Mutational analysis of a minibinder designed against cytochrome c

The target was cytochrome c from Pseudomonadota.

Target sequence: MKHLTLKVAPILALCVATAHASTPSLTAGRTLYREHCMSCHRADGRGGVHFSHSVSADLRAPGLERTYRHQDALIERAILLGRDQDDAMLNPPMPHWAGRLDRRQVRDVVAYLHTLRADRR

Starting binder sequence: MNDTPDQIILALNKQLGRILQPEDEEDRAEGKREFAELYEEMLRRFPRGEISKDDRKHFTYLYKELIG

A model of the two together, with the target as the first chain:
Amino acid sequence: MKHLTLKVAPILALCVATAHASTPSLTAGRTLYREHCMSCHRADGRGGVHFSHSVSADLRAPGLERTYRHQDALIERAILLGRDQDDAMLNPPMPHWAGRLDRRQVRDVVAYLHTLRADRR
Amino acid sequence: MNDTPDQIILALNKQLGRILQPEDEEDRAEGKREFAELYEEMLRRFPRGEISKDDRKHFTYLYKELIG
Repeated sequence: MKHLTLKVAPILALCVATAHASTPSLTAGRTLYREHCMSCHRADGRGGVHFSHSVSADLRAPGLERTYRHQDALIERAILLGRDQDDAMLNPPMPHWAGRLDRRQVRDVVAYLHTLRADRR
Repeated sequence: MNDTPDQIILALNKQLGRILQPEDEEDRAEGKREFAELYEEMLRRFPRGEISKDDRKHFTYLYKELIG
């Protein structure tokens, strides 16, 4: 008379996947903005620098956010590929950053852009 | 002392800021001289693709627009 029922609970291998979606770095974003964007878009992001066939865009919230339908991915695409919210080409001299900045760096810039807010006057 | 492609690009961007957002006309003029010099240095020192095609096109556009 021997009943040996051994229930082995499965011990799941514990990759607690804290998916480290890398949290954007505002510090890195500010540095990249100052190095690459500020000369054309100004320190406060207000744009308004004139070239022969274009004017640098105002990048300040909340206008930028509304223009890109509150979708960071669209802002990232604009930076990487030079395509606006409707898939139209942005004008020179806005560069296409895909060959220069990776997606993490662009996410850091976009996070920083959200901190640039237009005055309420 | 712009020893790498990245360093010369940062230097170009610095002088670009002086051209586009000058403190005065002397600052703008110096920015133009320095930008033109750095642009020529970039082409001379990094001819073999060390500067990306997008960066070359970008700074060539700016050179034509701002220096002429």

All structures and outcomes described here were predicted by computation, and none was measured experimentally.

In trial 1, the model suggested that S52M+D54Y+H58M lowered affinity relative to the starting design, which remained the template (the best design so far). In the binder's third helix, M58 kept the contacts with target P93 and P95 but lost the histidine's hydrogen bond to the P93 backbone. Binder M52, in a loop, gained contact with target G99, Y54 settled against target H96, and binder L62 reached target F51. The added packing apparently did not offset the costs of this combination.

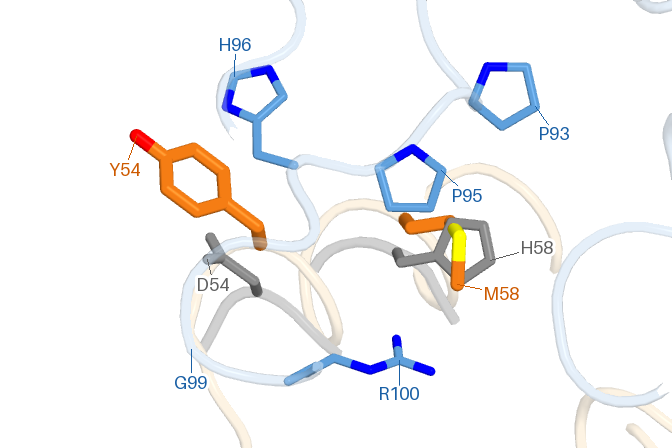
H58M and D54Y near target P93, P95, H96, G99 and R100, with old side chains gray, new ones orange and target residues blue. Throughout, dashed lines are the polar contacts of just the one model drawn; the discussion ignores those that don't recur across predictions.

In trial 2, the modelled interface after D6S+L10A+Y61F was far less stable. Shortening two side chains in the binder's first helix removed the D6 salt bridge to target R100 and the L10 contact with target E35. Binder F61 lay against target P92 and P93 as the tyrosine had, so the first-helix losses were the likelier cause.

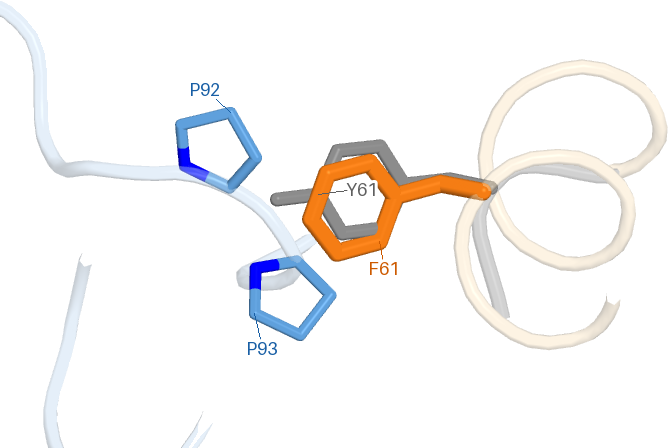
Y61F beside target P92 and P93.

In trial 3, D54Y+D55Q+H58M was predicted to improve binding, and the variant became the template. Binder Y54, M58 and L62 behaved as in trial 1. Q55 gave up the aspartate's salt bridge to target R100 but stayed against that residue and added contact with target W97. A neutral amide may have suited this partly aromatic site, although the omission of S52M also distinguished this trial from the first.

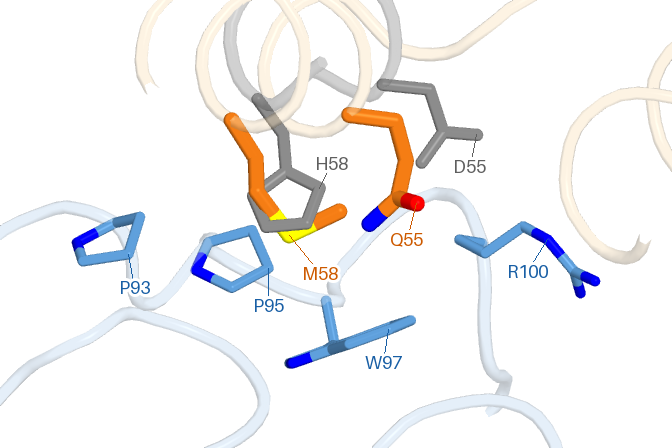
H58M and D55Q with target P93, P95, W97 and R100.

In trial 4, with L16Y+L20E+L62I, the predicted complex seemed much more loosely bound. Binder L20 had covered target C40, V49 and F51, whereas E20 formed a salt bridge with target R42, and the binder adopted a different pose. Y16 only grazed R42 in place of the leucine's contact with target S39, and I62 lost target F51 and P93. The new charge pair was probably a poor substitute for hydrophobic packing.

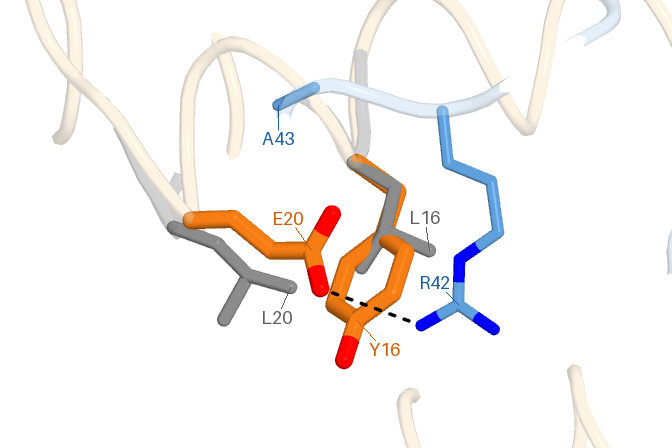
L20E and L16Y near target R42 and A43, with the old binder superimposed on the new pose.

In trial 5, the mutant L62I+E65F was classified by the model as strongly affinity-reducing. It could not be placed reliably on the target, so its contacts were unknown. In the template, L62 touched target F51 and P93, while E65 lay against target F51 and S52 and hydrogen-bonded to that serine. Phenylalanine cannot supply those bonds, and the β-branched isoleucine may also have fitted poorly.

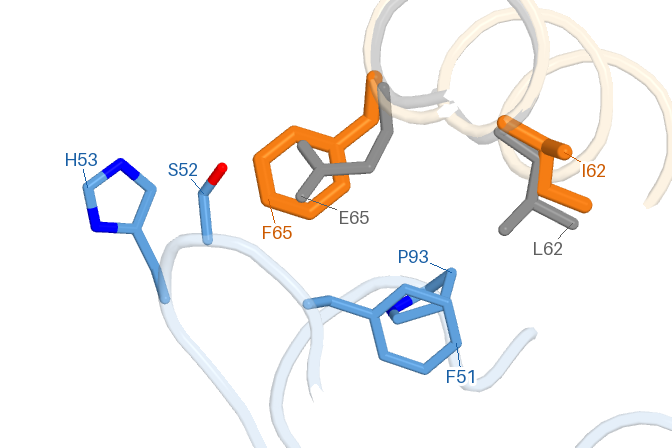
E65F and L62I, superimposed on the earlier design's pose, with target F51, S52, H53 and P93.

In trial 6, the N13M+S52Y variant was predicted to bind more strongly and became the template. Binder N13 had hydrogen-bonded to target H36 and the E35 backbone; M13 instead rested against H36 and bonded through its own backbone to target S39. Binder S52 had only brushed target A98, whereas Y52 lay along target A98, G99 and R100 and hydrogen-bonded to the backbone of H96 and A98. Either larger side chain could have supplied the gain.

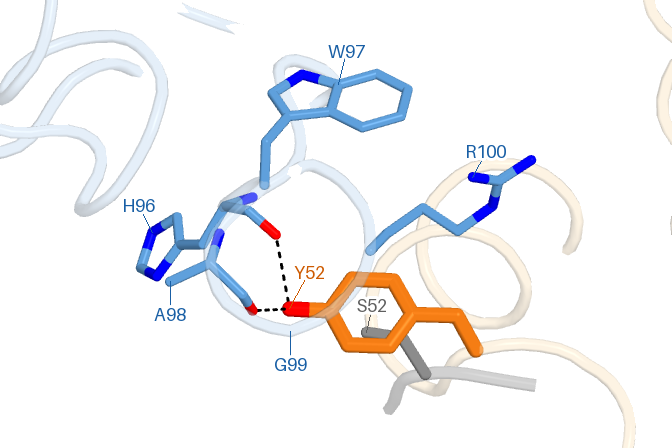
S52Y beside target residues H96 to R100.

In trial 7, the model suggested that L10F+G17A+Y52W left affinity far lower than before. Binder W52 spread across target H96 to R100 but lost the tyrosine's hydrogen bonds, and F10 only skimmed target E35, where leucine had sat firmly. A17 made fuller contact with target S39 than glycine had, yet binder M13 lost its backbone bond to that serine. The added bulk may have cost more in polar bonds than it returned in packing.

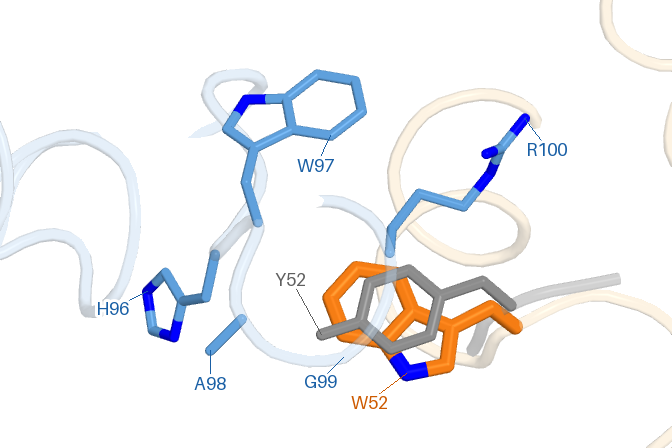
Y52W beside target residues H96 to R100.

In trial 8, the interface after D6F+Y61L was predicted to be much less stable. No dependable binding geometry emerged. The mutations removed the carboxylate that paired with target R100 and the ring that lay against target P92 and P93. Aromatic rings stack well on prolines, so both losses may have mattered.

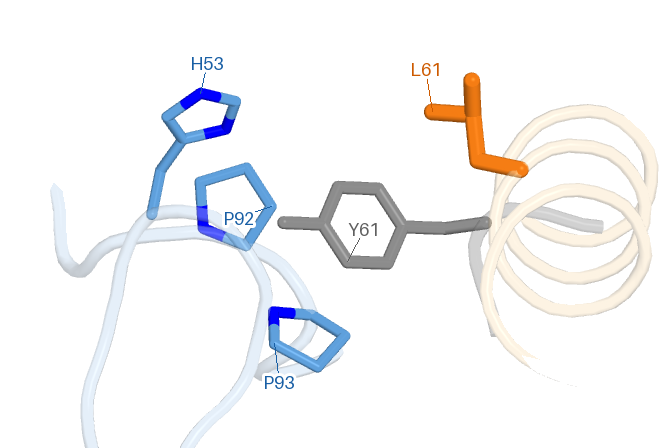
Y61L with target H53, P92 and P93.

In trial 9, G49D+I51G+Y52M improved predicted binding, and all three loop mutations entered the template. Binder G49 and I51 had made no lasting target contact; now G51 formed a backbone hydrogen bond to target R100 and D49 lightly touched it. M52 surrendered the tyrosine's bonds and only grazed R100. Elsewhere, binder I9 gained contact with R100, L10 reached target H36, and the G17 backbone bonded to target S39. A more flexible, more acidic loop may have let the binder seat better.

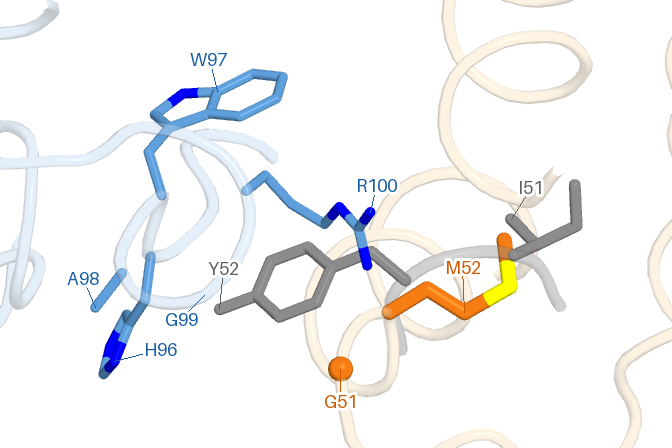
Y52M and I51G near target residues H96 to R100.

In trial 10, with D6N+I9R, the modelled complex seemed far more loosely bound. Binder N6 lost the salt bridge to target R100. R9 kept the isoleucine's contact with R100 and hydrogen-bonded to target H36, but brought two positive charges together, probably replacing attraction with repulsion. Binder L10 also lost H36, and Q55 lost a hydrogen bond that it made to the target H96 backbone in the template.

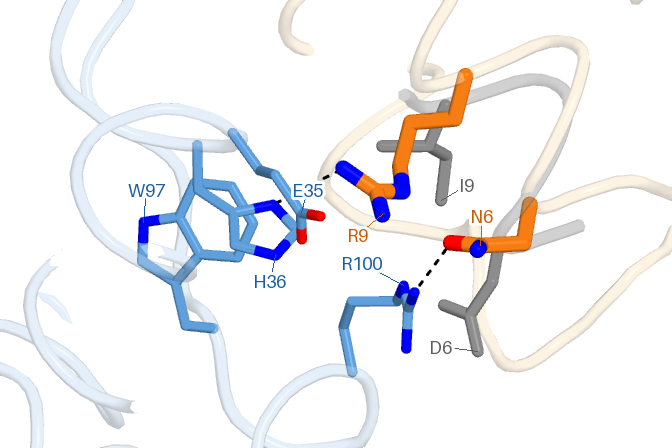
I9R and D6N with target E35, H36, W97 and R100.

In trial 11, the mutant M13Y+Q21N+D49N was predicted to be strongly affinity-reducing. Binder Q21 had hydrogen-bonded to the backbone of target M38 and S39; the shorter N21 kept S39 and bonded to target R42 but lost M38. Y13 touched target H36 and W97, while N49 lost a marginal contact with target R100. The backbone bonds from binder positions 13 and 17 to S39 disappeared, as did the Q55 bond to target H96, suggesting a disrupted polar network.

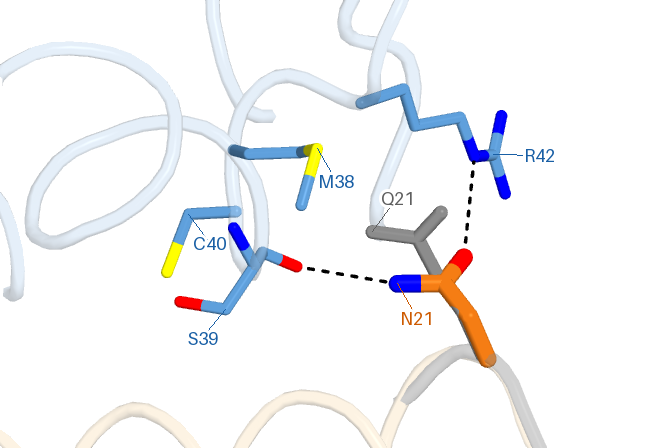
Q21N with target M38, S39, C40 and R42.

In trial 12, the I9Y+M13Y+L20M variant was expected to bind much less strongly. Binder Y9 lost the isoleucine's contact with target R100, and G51 lost its bond there, although M52 gained contact. M20 retained target V49 and F51 but exchanged C40 for S39. As in trial 11, Y13 reached target W97 while binder positions 13 and 17 lost their bonds to S39, suggesting that the ring displaced the first helix.

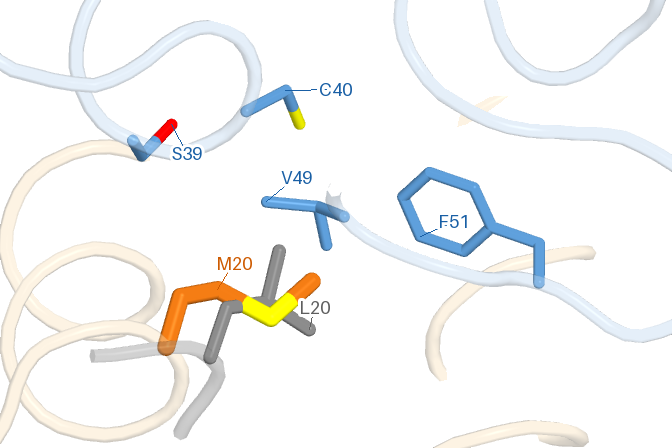
L20M with target S39, C40, V49 and F51.

In trial 13, the model suggested that D6A+M13N+Q55D sharply lowered affinity. Binder D55 recovered its salt bridge to target R100 but gave up the glutamine's interactions with target H96 and W97, while A6 could no longer pair with R100. N13 retained only glancing contacts, and neither it nor G17 bonded to target S39. The restored charge pair apparently could not cover these losses.

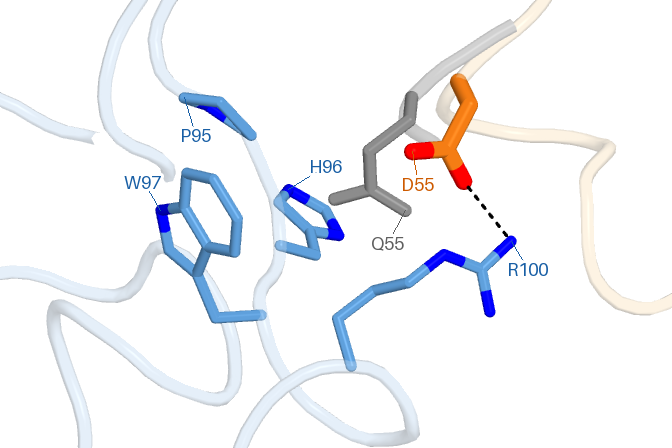
Q55D with target P95, H96, W97 and R100.

In trial 14, the computed interface after D6T+L16H+Y54K was far less stable. The binder's placement was too uncertain for contacts to explain the result. In the template, D6 paired with target R100, L16 touched target S39 and Y54 touched target H96. Removing an acid and adding a lysine near R100 may have been unfavorable.

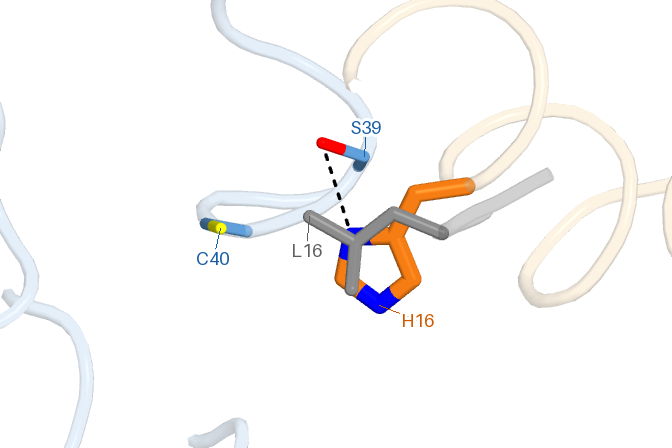
L16H beside target S39 and C40.

In trial 15, G51Y+Y61T was predicted to impair binding severely. Again no trustworthy arrangement of the complex was found. Tyrosine may have disfavored the loop shape that let binder G51 bond to target R100, and threonine offered no ring for target P92 and P93, but these effects could not be separated.

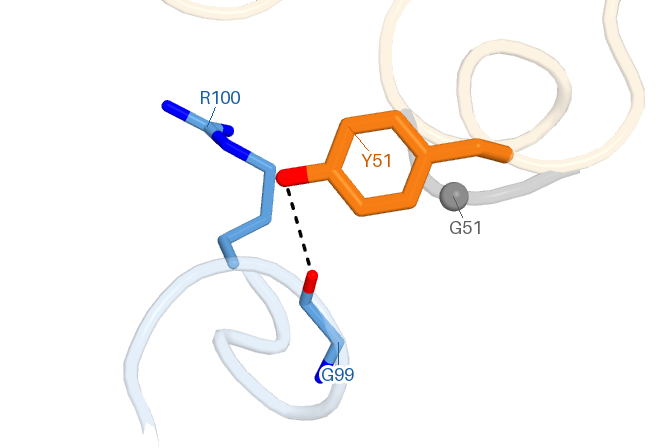
G51Y near target G99 and R100.

In trial 16, with D6N+I9L+Q55W, the predicted complex seemed more loosely bound. Binder N6 replaced the salt bridge to target R100 with a hydrogen bond, and L9 preserved contact there. W55 added target P95 to its contacts but lost the bond to the target H96 backbone, which binder Y54 took up. Binder M58 lost P95, M13 lost target H36, and G17 lost its bond to target S39, possibly because the indole crowded the interface.

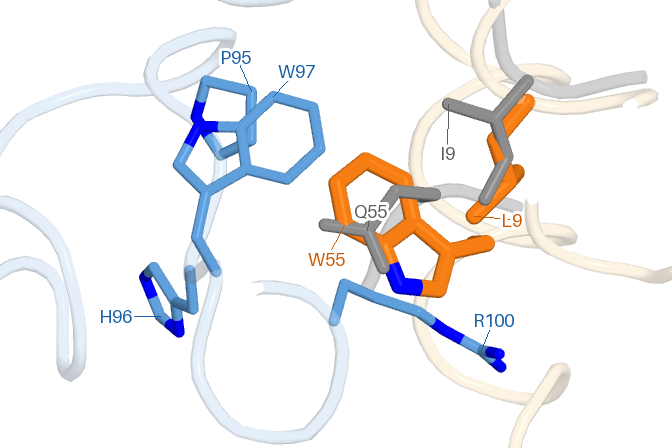
Q55W and I9L with target P95, H96, W97 and R100.

The best design overall came from trial 9 and carried N13M+G49D+I51G+S52M+D54Y+D55Q+H58M. It was predicted to bind far better than the starting design, and its interface was modelled with confidence.

Final binder sequence: MNDTPDQIILALMKQLGRILQPEDEEDRAEGKREFAELYEEMLRRFPRDEGMKYQRKMFTYLYKELIG

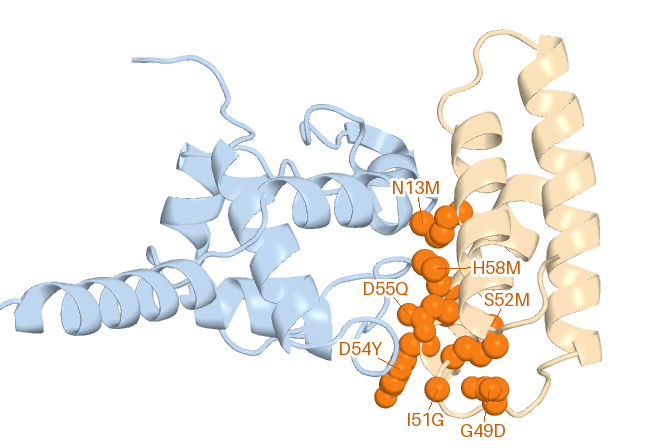
The final complex, with the target pale blue, the binder pale orange and side chains that differ from the start shown as orange spheres.

Because mutations were always made in groups, preferences at single positions were inferred. The predictions favored a binder that surrounded target R100 with an acid at position 6, an aliphatic side chain at 9, a glycine backbone at 51 and a neutral amide at 55, which also reached target H96 and W97. Along target E35 to S39, they favored nonaromatic hydrophobic residues at binder positions 10, 13 and 16, with G17 and Q21 supplying hydrogen bonds. Binder leucines 20 and 62 covered the hydrophobic surface around target F51, and binder E65 hydrogen-bonded to target S52. Binder M58 and an aromatic residue at 61 covered target P92, P93 and P95, with binder Y54 against target H96. The predictions disfavored every combination that removed binder D6, put a positive charge at position 9, introduced aromatic bulk into the first helix, or replaced L20, Y61 or L62. Added contact was generally not favored when the backbone hydrogen bonds to target S39 were lost with it.